Client: The target is a nuclease A inhibitor family protein from Gemmatimonadota.

Target sequence: MPQSSSSSPDPALRERLERAAEGLTYTSESDRPFEFFFLPGAGDAPPGAQAFGTLIGAEGAVEERDLDDFFMRHVETVDPYDAQAQRIRPRYEALRETLRTALRGTTVYRTGRIQVQCYVVGGDGRGNLAGVRTVAVET

Starting nanobody, numbered sequentially along the chain: EVQLVESGGGLVQPGRSLTLSCAASGSVPGKYIEGWYRQAPGKQRELVAAIANGNTYYADSVKGRFTISRDNAKNSIYLQMNSLRPEDTALYYCARVILFVSEINYWGQGTQVTVSS

Computed backbone of the complex, before any changes:
């Protein structure tokens, strides 16, 4: 059996997520970019915070957050008088919708202190987890 | 460059045990997850067991029957498979999945396990 596409990212999915996230950052006490995330063979849906933490080798607890809550600061609660933020808001809205519709059961896992690793992940329909990763700086 | 070599597969009767070994030579930059995957004919490759940072993960289909372990001195991981069933028949691969560079994964060539009466 040759290495199948199920053990590596679907190129179309990767391109779709990378294009949607291109040039965007997650704004916290820092502005960190989104990077493609892929974990082969981990199932058709996110496995829960504890299991996810084990799979990524997390050193501490992992918490789960809702996709809409994670993106709210870039979409729903953007200052209407911040012209720059309003100009880019449609890109964040599109990224959120892309993550919701391209993946199955999309959720957010967060782990770490101060430099919080954030994983927006869902099932890729081929038995893998895929999504995007970023870092939130929180003191 | 890392090379991963699996061994220990074979033909066994249901209810018997096998131990798979995966020896790694060379080095992998960065942090990685080590795991055993399997692929049966006509099915997707699935993660069976993983070990990272001292913690272990098992797929539900093998919990209580399979045990993953690591020998740091030999740069090797093992899969102890007890109470084998016909549905465990598959090509078994060891892998190293690089954290934070999700596209780069290292795979062995696989070792066949066949469970048949």
């Amino acid at each position: 059996m040759p290495q199948s596409s199920s053990s590596s990212p679907d190129p179309a999915l990767r391109e779709r997520l990378e294009r949607a996230a291109e040039g965007l950052t997650y704004t916290s006490e820092s502005d960190r970019p989104f990077e493609f995330f892929f974990l082969p063979g981990a199932g058709d849906a996110p496995p829960g915070a504890q299991a996810f933490g084990t799979l990524i080798g997390a050193e501490g607890a992992v918490e789960e957050r809702d996709l809409d809550d994670f993106f709210m600061r870039h979409v729903e609660t953007v200052d209407p008088y911040d012209a720059q933020a309003q100009r880019i808001r449609p890109r964040y809205e599109a990224l959120r919708e892309t993550l919701r519709t391209a993946l199955r059961g999309t959720t957010v896992y967060r782990t770490g202190r101060i430099q919080v690793q954030c994983y927006v992940v869902g099932g890729d329909g081929r038995g893998n987890l895929a999504g995007v990763r970023t870092v939130a700086v929180e003191t | 460059e890392v090379q991963l070599v699996e061994s220990g597969g074979g033909l066994v009767q249901p209810g018997r045990s096998l131990t798979l070994s995966c020896a790694a030579s060379g080095s992998v930059p960065g942090k990685y997850i080590e795991g055993w995957y399997r692929q049966a004919p006509g099915k997707q490759r699935e993660l069976v067991a993983a070990i990272a940072n001292g913690n272990t993960y098992y797929a539900d289909s093998v919990k209580g029957r399979f045990t993953i372990s690591r020998d740091n001195a030999k740069n090797s991981i093992y899969l102890q498979m007890n109470s084998l069933r016909p549905e465990d028949t598959a090509l078994y691969y060891c892998a190293r999945v690089i954290l934070f560079v999700s596209e780069i994964n290292y795979w062995g060539q696989g070792t066949q396990v066949t469970v048949s009466s």

Consultant: All structures and binding outcomes here are computed predictions rather than measurements.

Client: Consider p.Ala50Arg + p.Leu99Phe. Does it raise, lower, or preserve predicted binding?

Consultant: Lowers it sharply. In the starting binder, CDR2 Ala50 grazes target Leu55 and CDR3 Leu99 rests against target Ile56. The variant cannot be placed reliably. Added bulk or charge may suit this hydrophobic patch poorly, but neither substitution can be blamed alone. The starting design remains our reference.

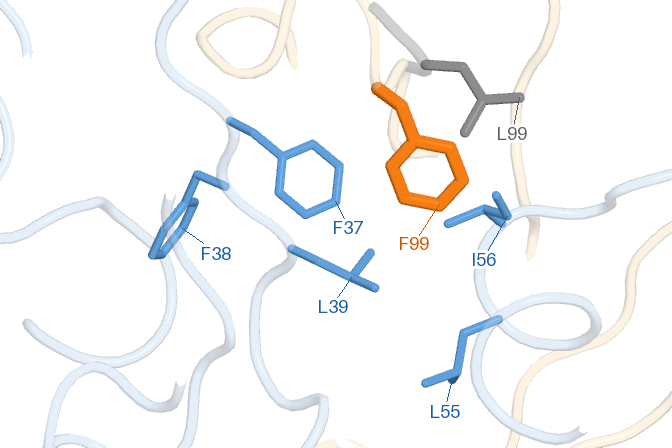
Binder p.Leu99Phe near target Phe37, Leu55 and Ile56, with the old side chain gray, the new one orange and target residues blue. These views use one predicted model apiece and draw its polar contacts as dashes; the text counts only contacts that most of the models share.

Client: How does p.Tyr57Phe change affinity?

Consultant: It is predicted to lower it. Binder Tyr57, in CDR2, lies against target Thr54 and Leu55; without the hydroxyl, the ring keeps only Leu55. Binder Asn55 gains a hydrogen bond to target Ala58, but binder Gln44 loses its bond to target Arg126, and binder Leu99 leaves target Ile56. The hydroxyl may help position the ring. The reference stands.

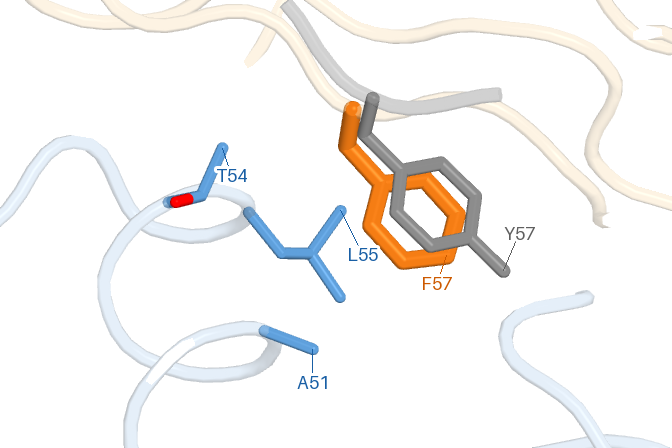
Binder p.Tyr57Phe with target Ala51, Thr54 and Leu55.

Client: Say whether p.Asn53Thr hurts or helps binding.

Consultant: Hurts, by prediction. Binder Asn53, in CDR2, sits against target Gly57 and hydrogen-bonds to its backbone, whereas threonine finds no lasting contact. Its shorter, branched side chain probably cannot reach as the amide does. Asn53 stays.

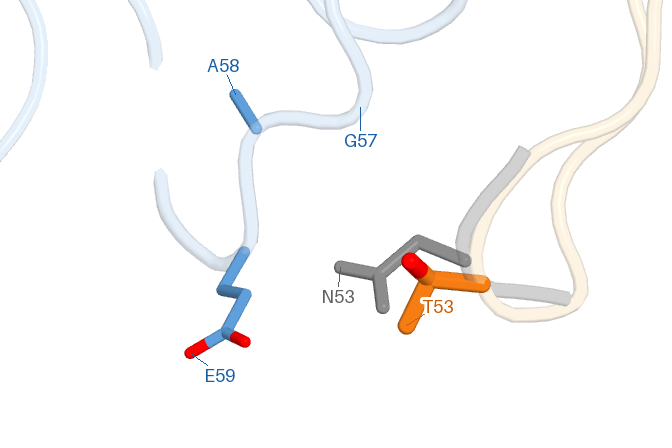
Binder p.Asn53Thr with target Gly57, Ala58 and Glu59.

Client: Classify the effect of p.Val97Ile + p.Phe100Gly on predicted affinity: enhancing, neutral, or detrimental?

Consultant: Enhancing. In the binder's CDR3, Ile97 keeps valine's contact with target Pro40. Binder Phe100 leans on target Arg133, while glycine only brushes it and target Glu35. Binder Arg45 gains a backbone hydrogen bond to target Ser6, though binder Leu99 loses target Ile56. Fuller packing on the proline or a freer loop could explain the gain. Both substitutions enter the reference.

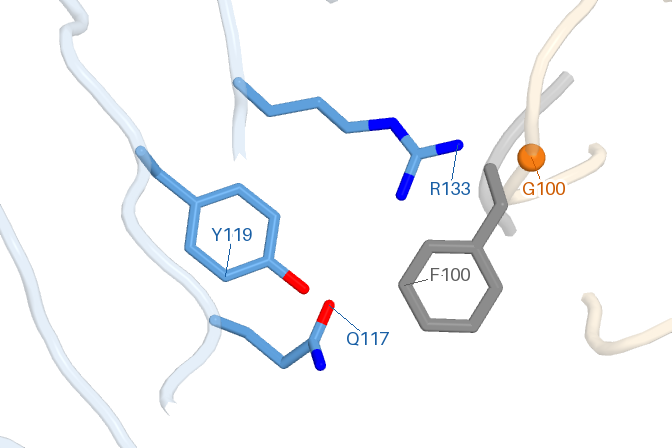
Binder p.Phe100Gly with target Gln117, Tyr119 and Arg133.

Client: Consider p.Ile33Leu. Does it raise, lower, or preserve predicted binding?

Consultant: Raises it. In the current reference, the binder's CDR1 Ile33 contacts target Ile56. Leucine settles on target Leu55 instead, and binder Leu99 regains Ile56. Moving the side chain's branch outward seems to let these binder residues share the hydrophobic patch better. Leu33 is carried forward.

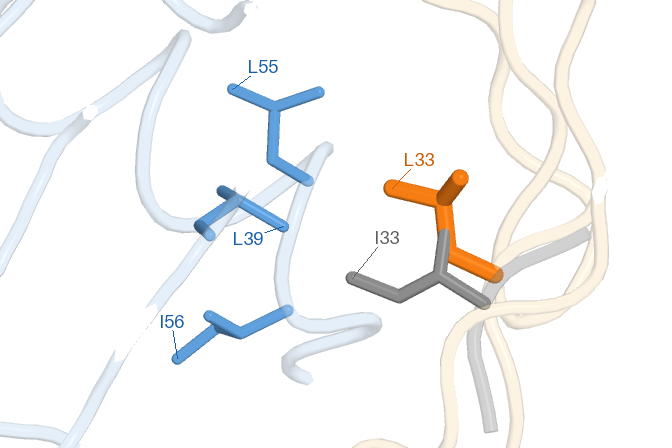
Binder p.Ile33Leu with target Leu39, Leu55 and Ile56.

Client: How does p.Ile97Phe + p.Ser102Asn change affinity?

Consultant: It is expected to lower it greatly. Binder Phe97 still meets target Pro40. Binder Ser102, in CDR3, contacts target Phe37 and Phe38; asparagine keeps Phe37 and hydrogen-bonds to the Phe38 backbone. Binder Lys31 gains a salt bridge with target Glu59, but binder Asn53 and Trp107 lose their packing against target Gly57 and Pro40, respectively. The ring may crowd the proline site, though the substitutions are not separated. Neither is kept.

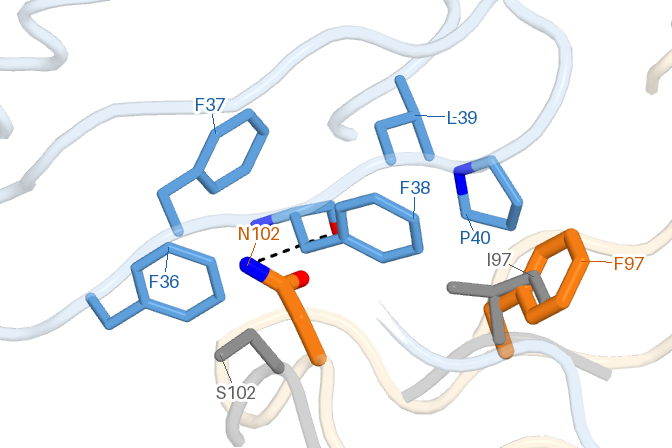
Binder p.Ile97Phe + p.Ser102Asn with target Phe37, Phe38 and Pro40.

Client: Say whether p.Ala52Val + p.Asn55Arg hurts or helps binding.

Consultant: Helps, as modelled. Both original CDR2 residues only skim the target. Now binder Val52 presses on target Leu55, while binder Arg55 lies along target Thr54 and hydrogen-bonds to the target's Ala58 backbone. Binder Gln44 gains a bond to the backbone of target Gly125, although binder Asn53 loses its bond and packing with target Gly57. The larger side chains plausibly close gaps, and both join the reference.

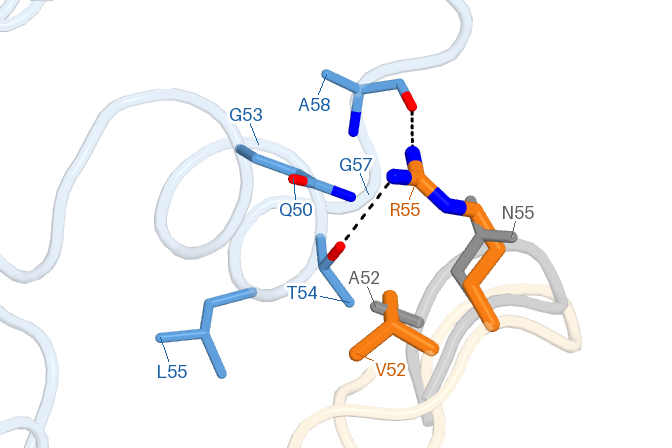
Binder p.Ala52Val + p.Asn55Arg with target Thr54, Leu55 and Ala58.

Client: Classify p.Leu33Val + p.Ile97Met: enhancing, neutral, or detrimental to predicted affinity?

Consultant: Strongly detrimental. Binder Leu33 and Ile97 sit against target Leu55 and Pro40, respectively, while their replacements make only glancing contacts. Binder Val52 also slides from target Leu55 to Thr54, and binder Tyr37 loses target Gly41. Both replacements are hydrophobic, which suggests that shape matters too. The reference is unchanged.

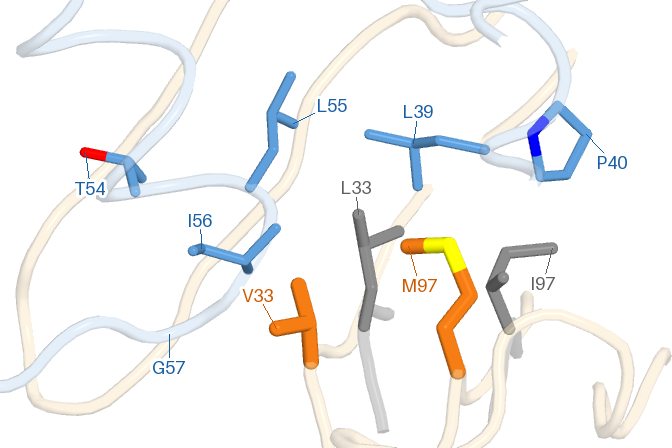
Binder p.Leu33Val + p.Ile97Met with target Leu39, Pro40 and Leu55.

Client: Consider p.Leu33Ile + p.Val52Ile. Does it raise, lower, or preserve predicted binding?

Consultant: Lowers it substantially. Binder Ile33 trades leucine's packing on target Leu55 for faint contact with that residue and target Leu39. Binder Ile52 keeps target Leu55 and adds Thr54. The earlier single substitution favors leucine at binder position 33, so reversing it probably contributes, while the effect of Ile52 is unresolved. Neither is adopted.

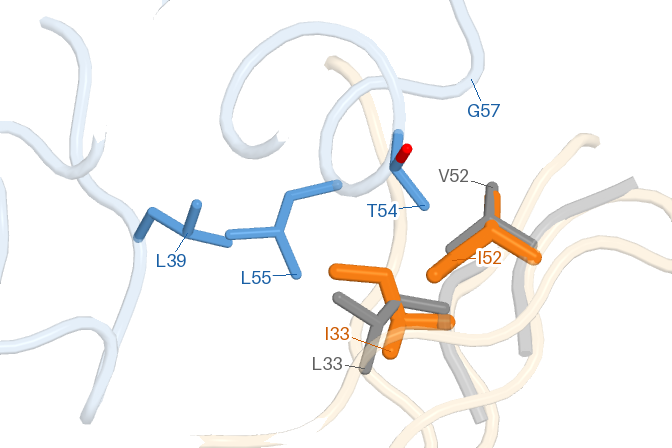
Binder p.Leu33Ile + p.Val52Ile with target Leu39, Thr54 and Leu55.

Client: How does p.Asn53Gly + p.Asn105Ala change affinity?

Consultant: Predicted affinity stays about the same. Binder Asn53 now only grazes target Gly57, and the binder's CDR3 Asn105 is at the fringe of target Ser7 and Pro40. Neither replacement holds a contact. Asn53 has already lost its hydrogen bond, which may explain why replacing it is now tolerated. The reference keeps both asparagines.

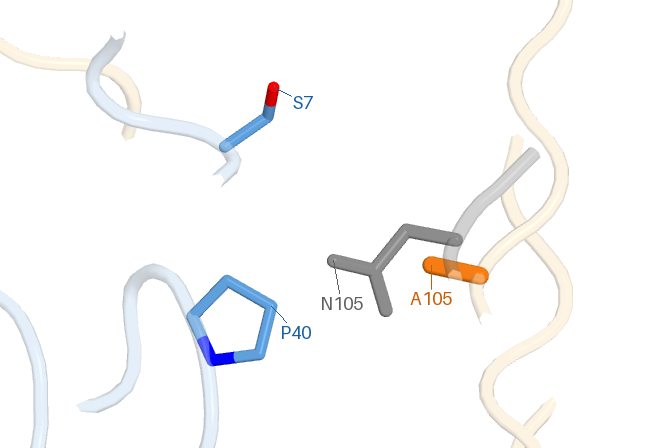
Binder p.Asn105Ala with target Ser7 and Pro40.

Client: Say whether p.Leu33Phe + p.Ser102Tyr hurts or helps binding.

Consultant: It is predicted to hurt. Binder Phe33, despite its size, only brushes target Leu39 and Leu55, losing leucine's packing. Binder position 102 shifts from target Phe38 to Phe37, and binder Glu103 stops packing against target Arg14. One or both rings may fit awkwardly, and the reference stands.

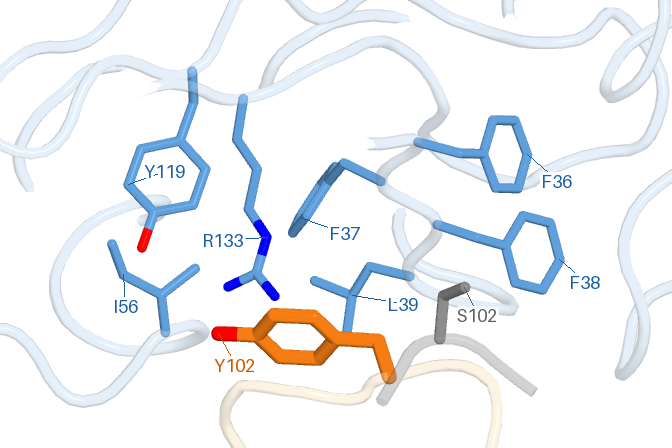
Binder p.Ser102Tyr with target Phe36, Phe37 and Phe38.

Client: Classify the effect of p.Arg55Val + p.Tyr57Met on predicted affinity: enhancing, neutral, or detrimental?

Consultant: Severely detrimental. Binder Val55 retains target Thr54 but cannot make arginine's hydrogen bond to target Ala58. Binder Met57 meets target Ala51 and Leu55, as tyrosine does, yet binder Val52 loses Leu55. A flexible chain may support neighboring packing less well than a ring, though either substitution could be responsible. Both are set aside.

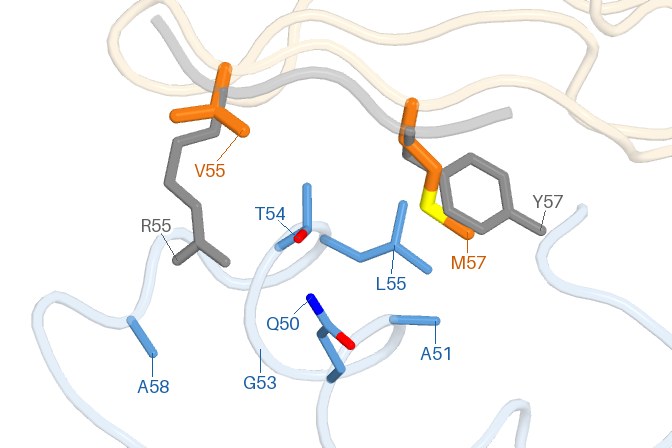
Binder p.Arg55Val + p.Tyr57Met with target Ala51, Thr54, Leu55 and Ala58.

Client: Consider p.Glu103Asp. Does it raise, lower, or preserve predicted binding?

Consultant: Roughly preserves it. Binder Glu103, in CDR3, both lies against target Arg14 and forms a salt bridge with it. The shorter aspartate keeps only the bridge, so that packing appears dispensable. The reference retains Glu103.

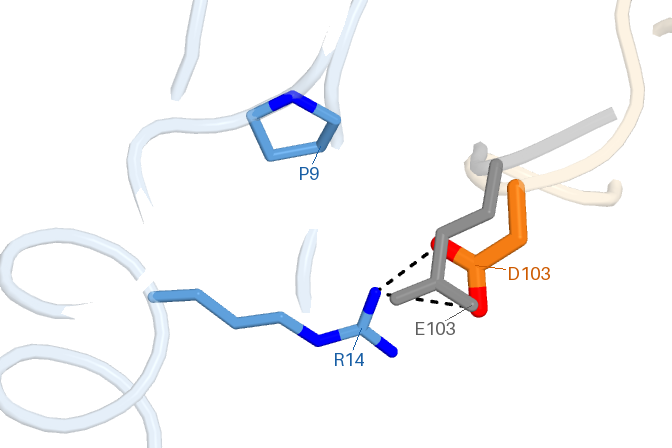
Binder p.Glu103Asp with target Pro9 and Arg14.

Client: How does p.Tyr57Trp change affinity?

Consultant: It is expected to leave it about unchanged. Binder Trp57 covers target Ala51 and Leu55, like tyrosine. Both offer an aromatic face and a hydrogen-bond donor. Phenylalanine's lack of a donor might explain its earlier result, although no hydrogen bond is evident at this position. Tyr57 stays.

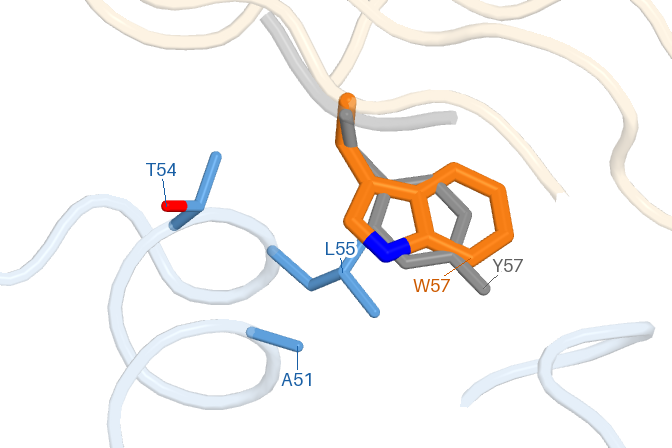
Binder p.Tyr57Trp with target Ala51, Thr54 and Leu55.

Client: Say whether p.Val52Leu + p.Asn105Met hurts or helps binding.

Consultant: Hurts badly, by prediction. Binder position 52 moves from target Leu55 to Gly57. Binder Met105 turns a marginal contact with target Pro40 into packing, while binder Glu103 loses its packing on target Arg14. Leaving Leu55 is a plausible cause, but the methionine's effect is not isolated. The reference holds.

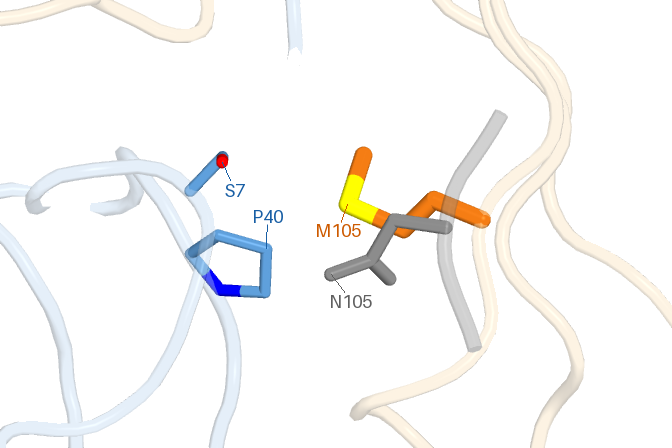
Binder p.Asn105Met with target Ser7 and Pro40.

Client: Classify p.Arg55Gln: enhancing, neutral, or detrimental to predicted affinity?

Consultant: Essentially neutral. Binder Gln55 only skims target Thr54 and lacks arginine's bond to target Ala58, while binder Lys31 gains contact with target Gly57. Either arginine's contacts add little or the new one compensates. Arg55 remains in the reference.

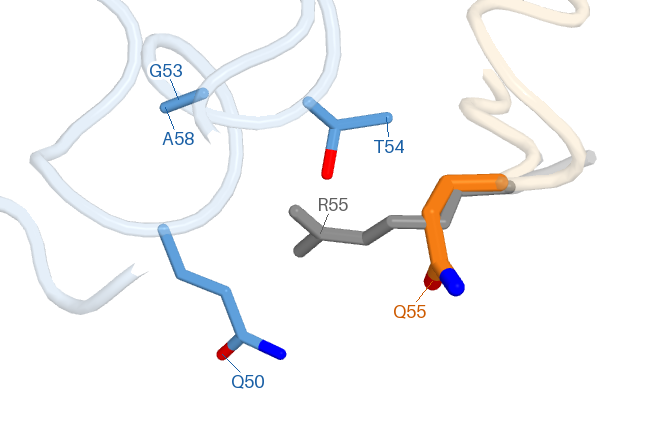
Binder p.Arg55Gln with target Thr54 and Ala58.

Client: Consider p.Tyr57Asp. Does it raise, lower, or preserve predicted binding?

Consultant: Lowers it drastically. The binder loses the ring that covers target Ala51 and Leu55, and no dependable arrangement of the complex emerges, so the new contacts are unknown. A small, charged carboxylate probably suits this nonpolar surface poorly. Tyr57 is retained.

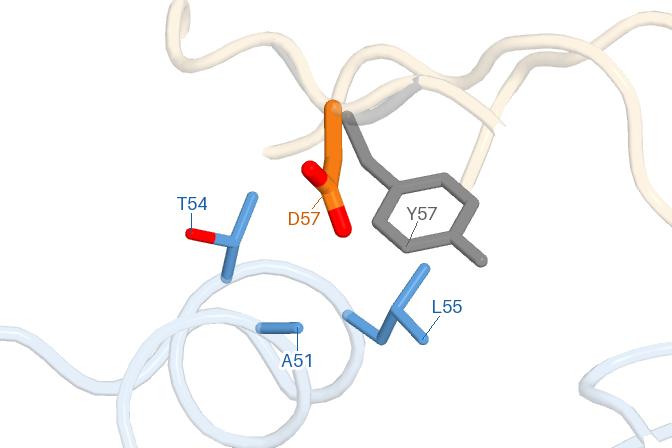
Binder p.Tyr57Asp, laid onto the reference's pose, with target Ala51, Thr54 and Leu55.

Client: How does p.Glu103Val change affinity?

Consultant: Predicted affinity hardly moves. Binder Val103 gives up the salt bridge and packing with target Arg14 and nestles against target Pro9, Phe36 and Phe38, while binder Ser102 loses Phe38. Hydrophobic contact seems to make up for the charge pair. The reference stays as it is.

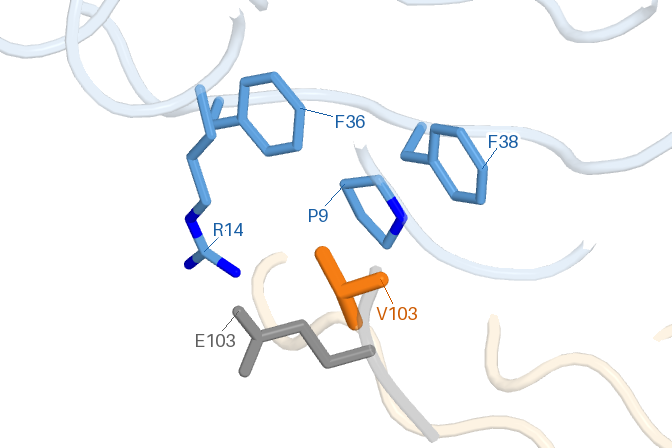
Binder p.Glu103Val with target Pro9, Arg14, Phe36 and Phe38.

Client: Which design comes out best overall?

Consultant: The one carrying p.Ile33Leu + p.Ala52Val + p.Asn55Arg + p.Val97Ile + p.Phe100Gly. Its predicted binding is far better than the starting design's, and its interface is modelled with confidence.

Final sequence: EVQLVESGGGLVQPGRSLTLSCAASGSVPGKYLEGWYRQAPGKQRELVAAIVNGRTYYADSVKGRFTISRDNAKNSIYLQMNSLRPEDTALYYCARIILGVSEINYWGQGTQVTVSS

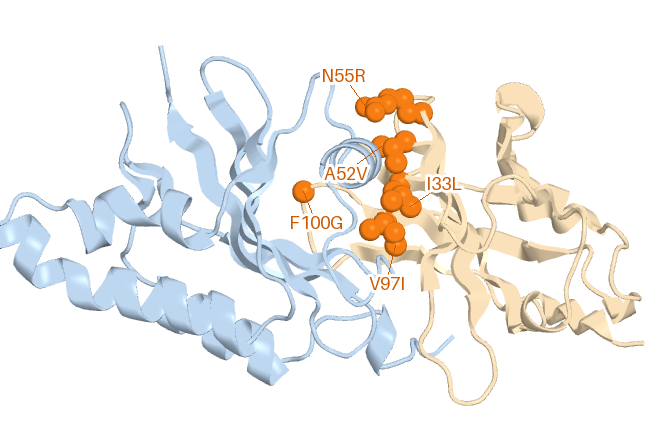
The whole final complex, with the target pale blue, the binder pale orange and side chains that differ from the start as orange spheres.

Client: What does this target want from a binder?

Consultant: The predictions favor closely fitted hydrophobic contact around target Leu55 and Ile56. On the binder, that means leucine at 33, valine at 52 and tyrosine or tryptophan at 57, with Leu99 against target Ile56. Leu33 and the preference at 57 have support from single substitutions, whereas Val52 is favored only as part of a pair.

Around target Pro40, they favor binder Ile97 alongside Trp107. Ile97 arrives with binder Gly100, whose backbone hydrogen-bonds to target Arg133 in the final design, so their benefits cannot be separated. The binder's framework also bonds to the target's backbone: Tyr37 to target Pro40, Leu47 to target Gly41, and Gln44 to target Gly125 and Gly127. Those framework positions are never varied.

Other binder positions appear more forgiving. Position 55 accepts arginine or glutamine, 103 accepts an acidic residue or valine, and 53 and 105 tolerate shrinking together once the Asn53 hydrogen bond is gone.

The predictions disfavor aspartate or phenylalanine at binder position 57, and threonine at 53 while that hydrogen bond is present. With less certainty about individual causes, they also disfavor pairs that replace binder Leu33 or Ile97, or add bulk at binder positions 50, 52, 99 or 102. Above all, they favor keeping the fit around target Leu55 and Pro40 over gaining contacts elsewhere.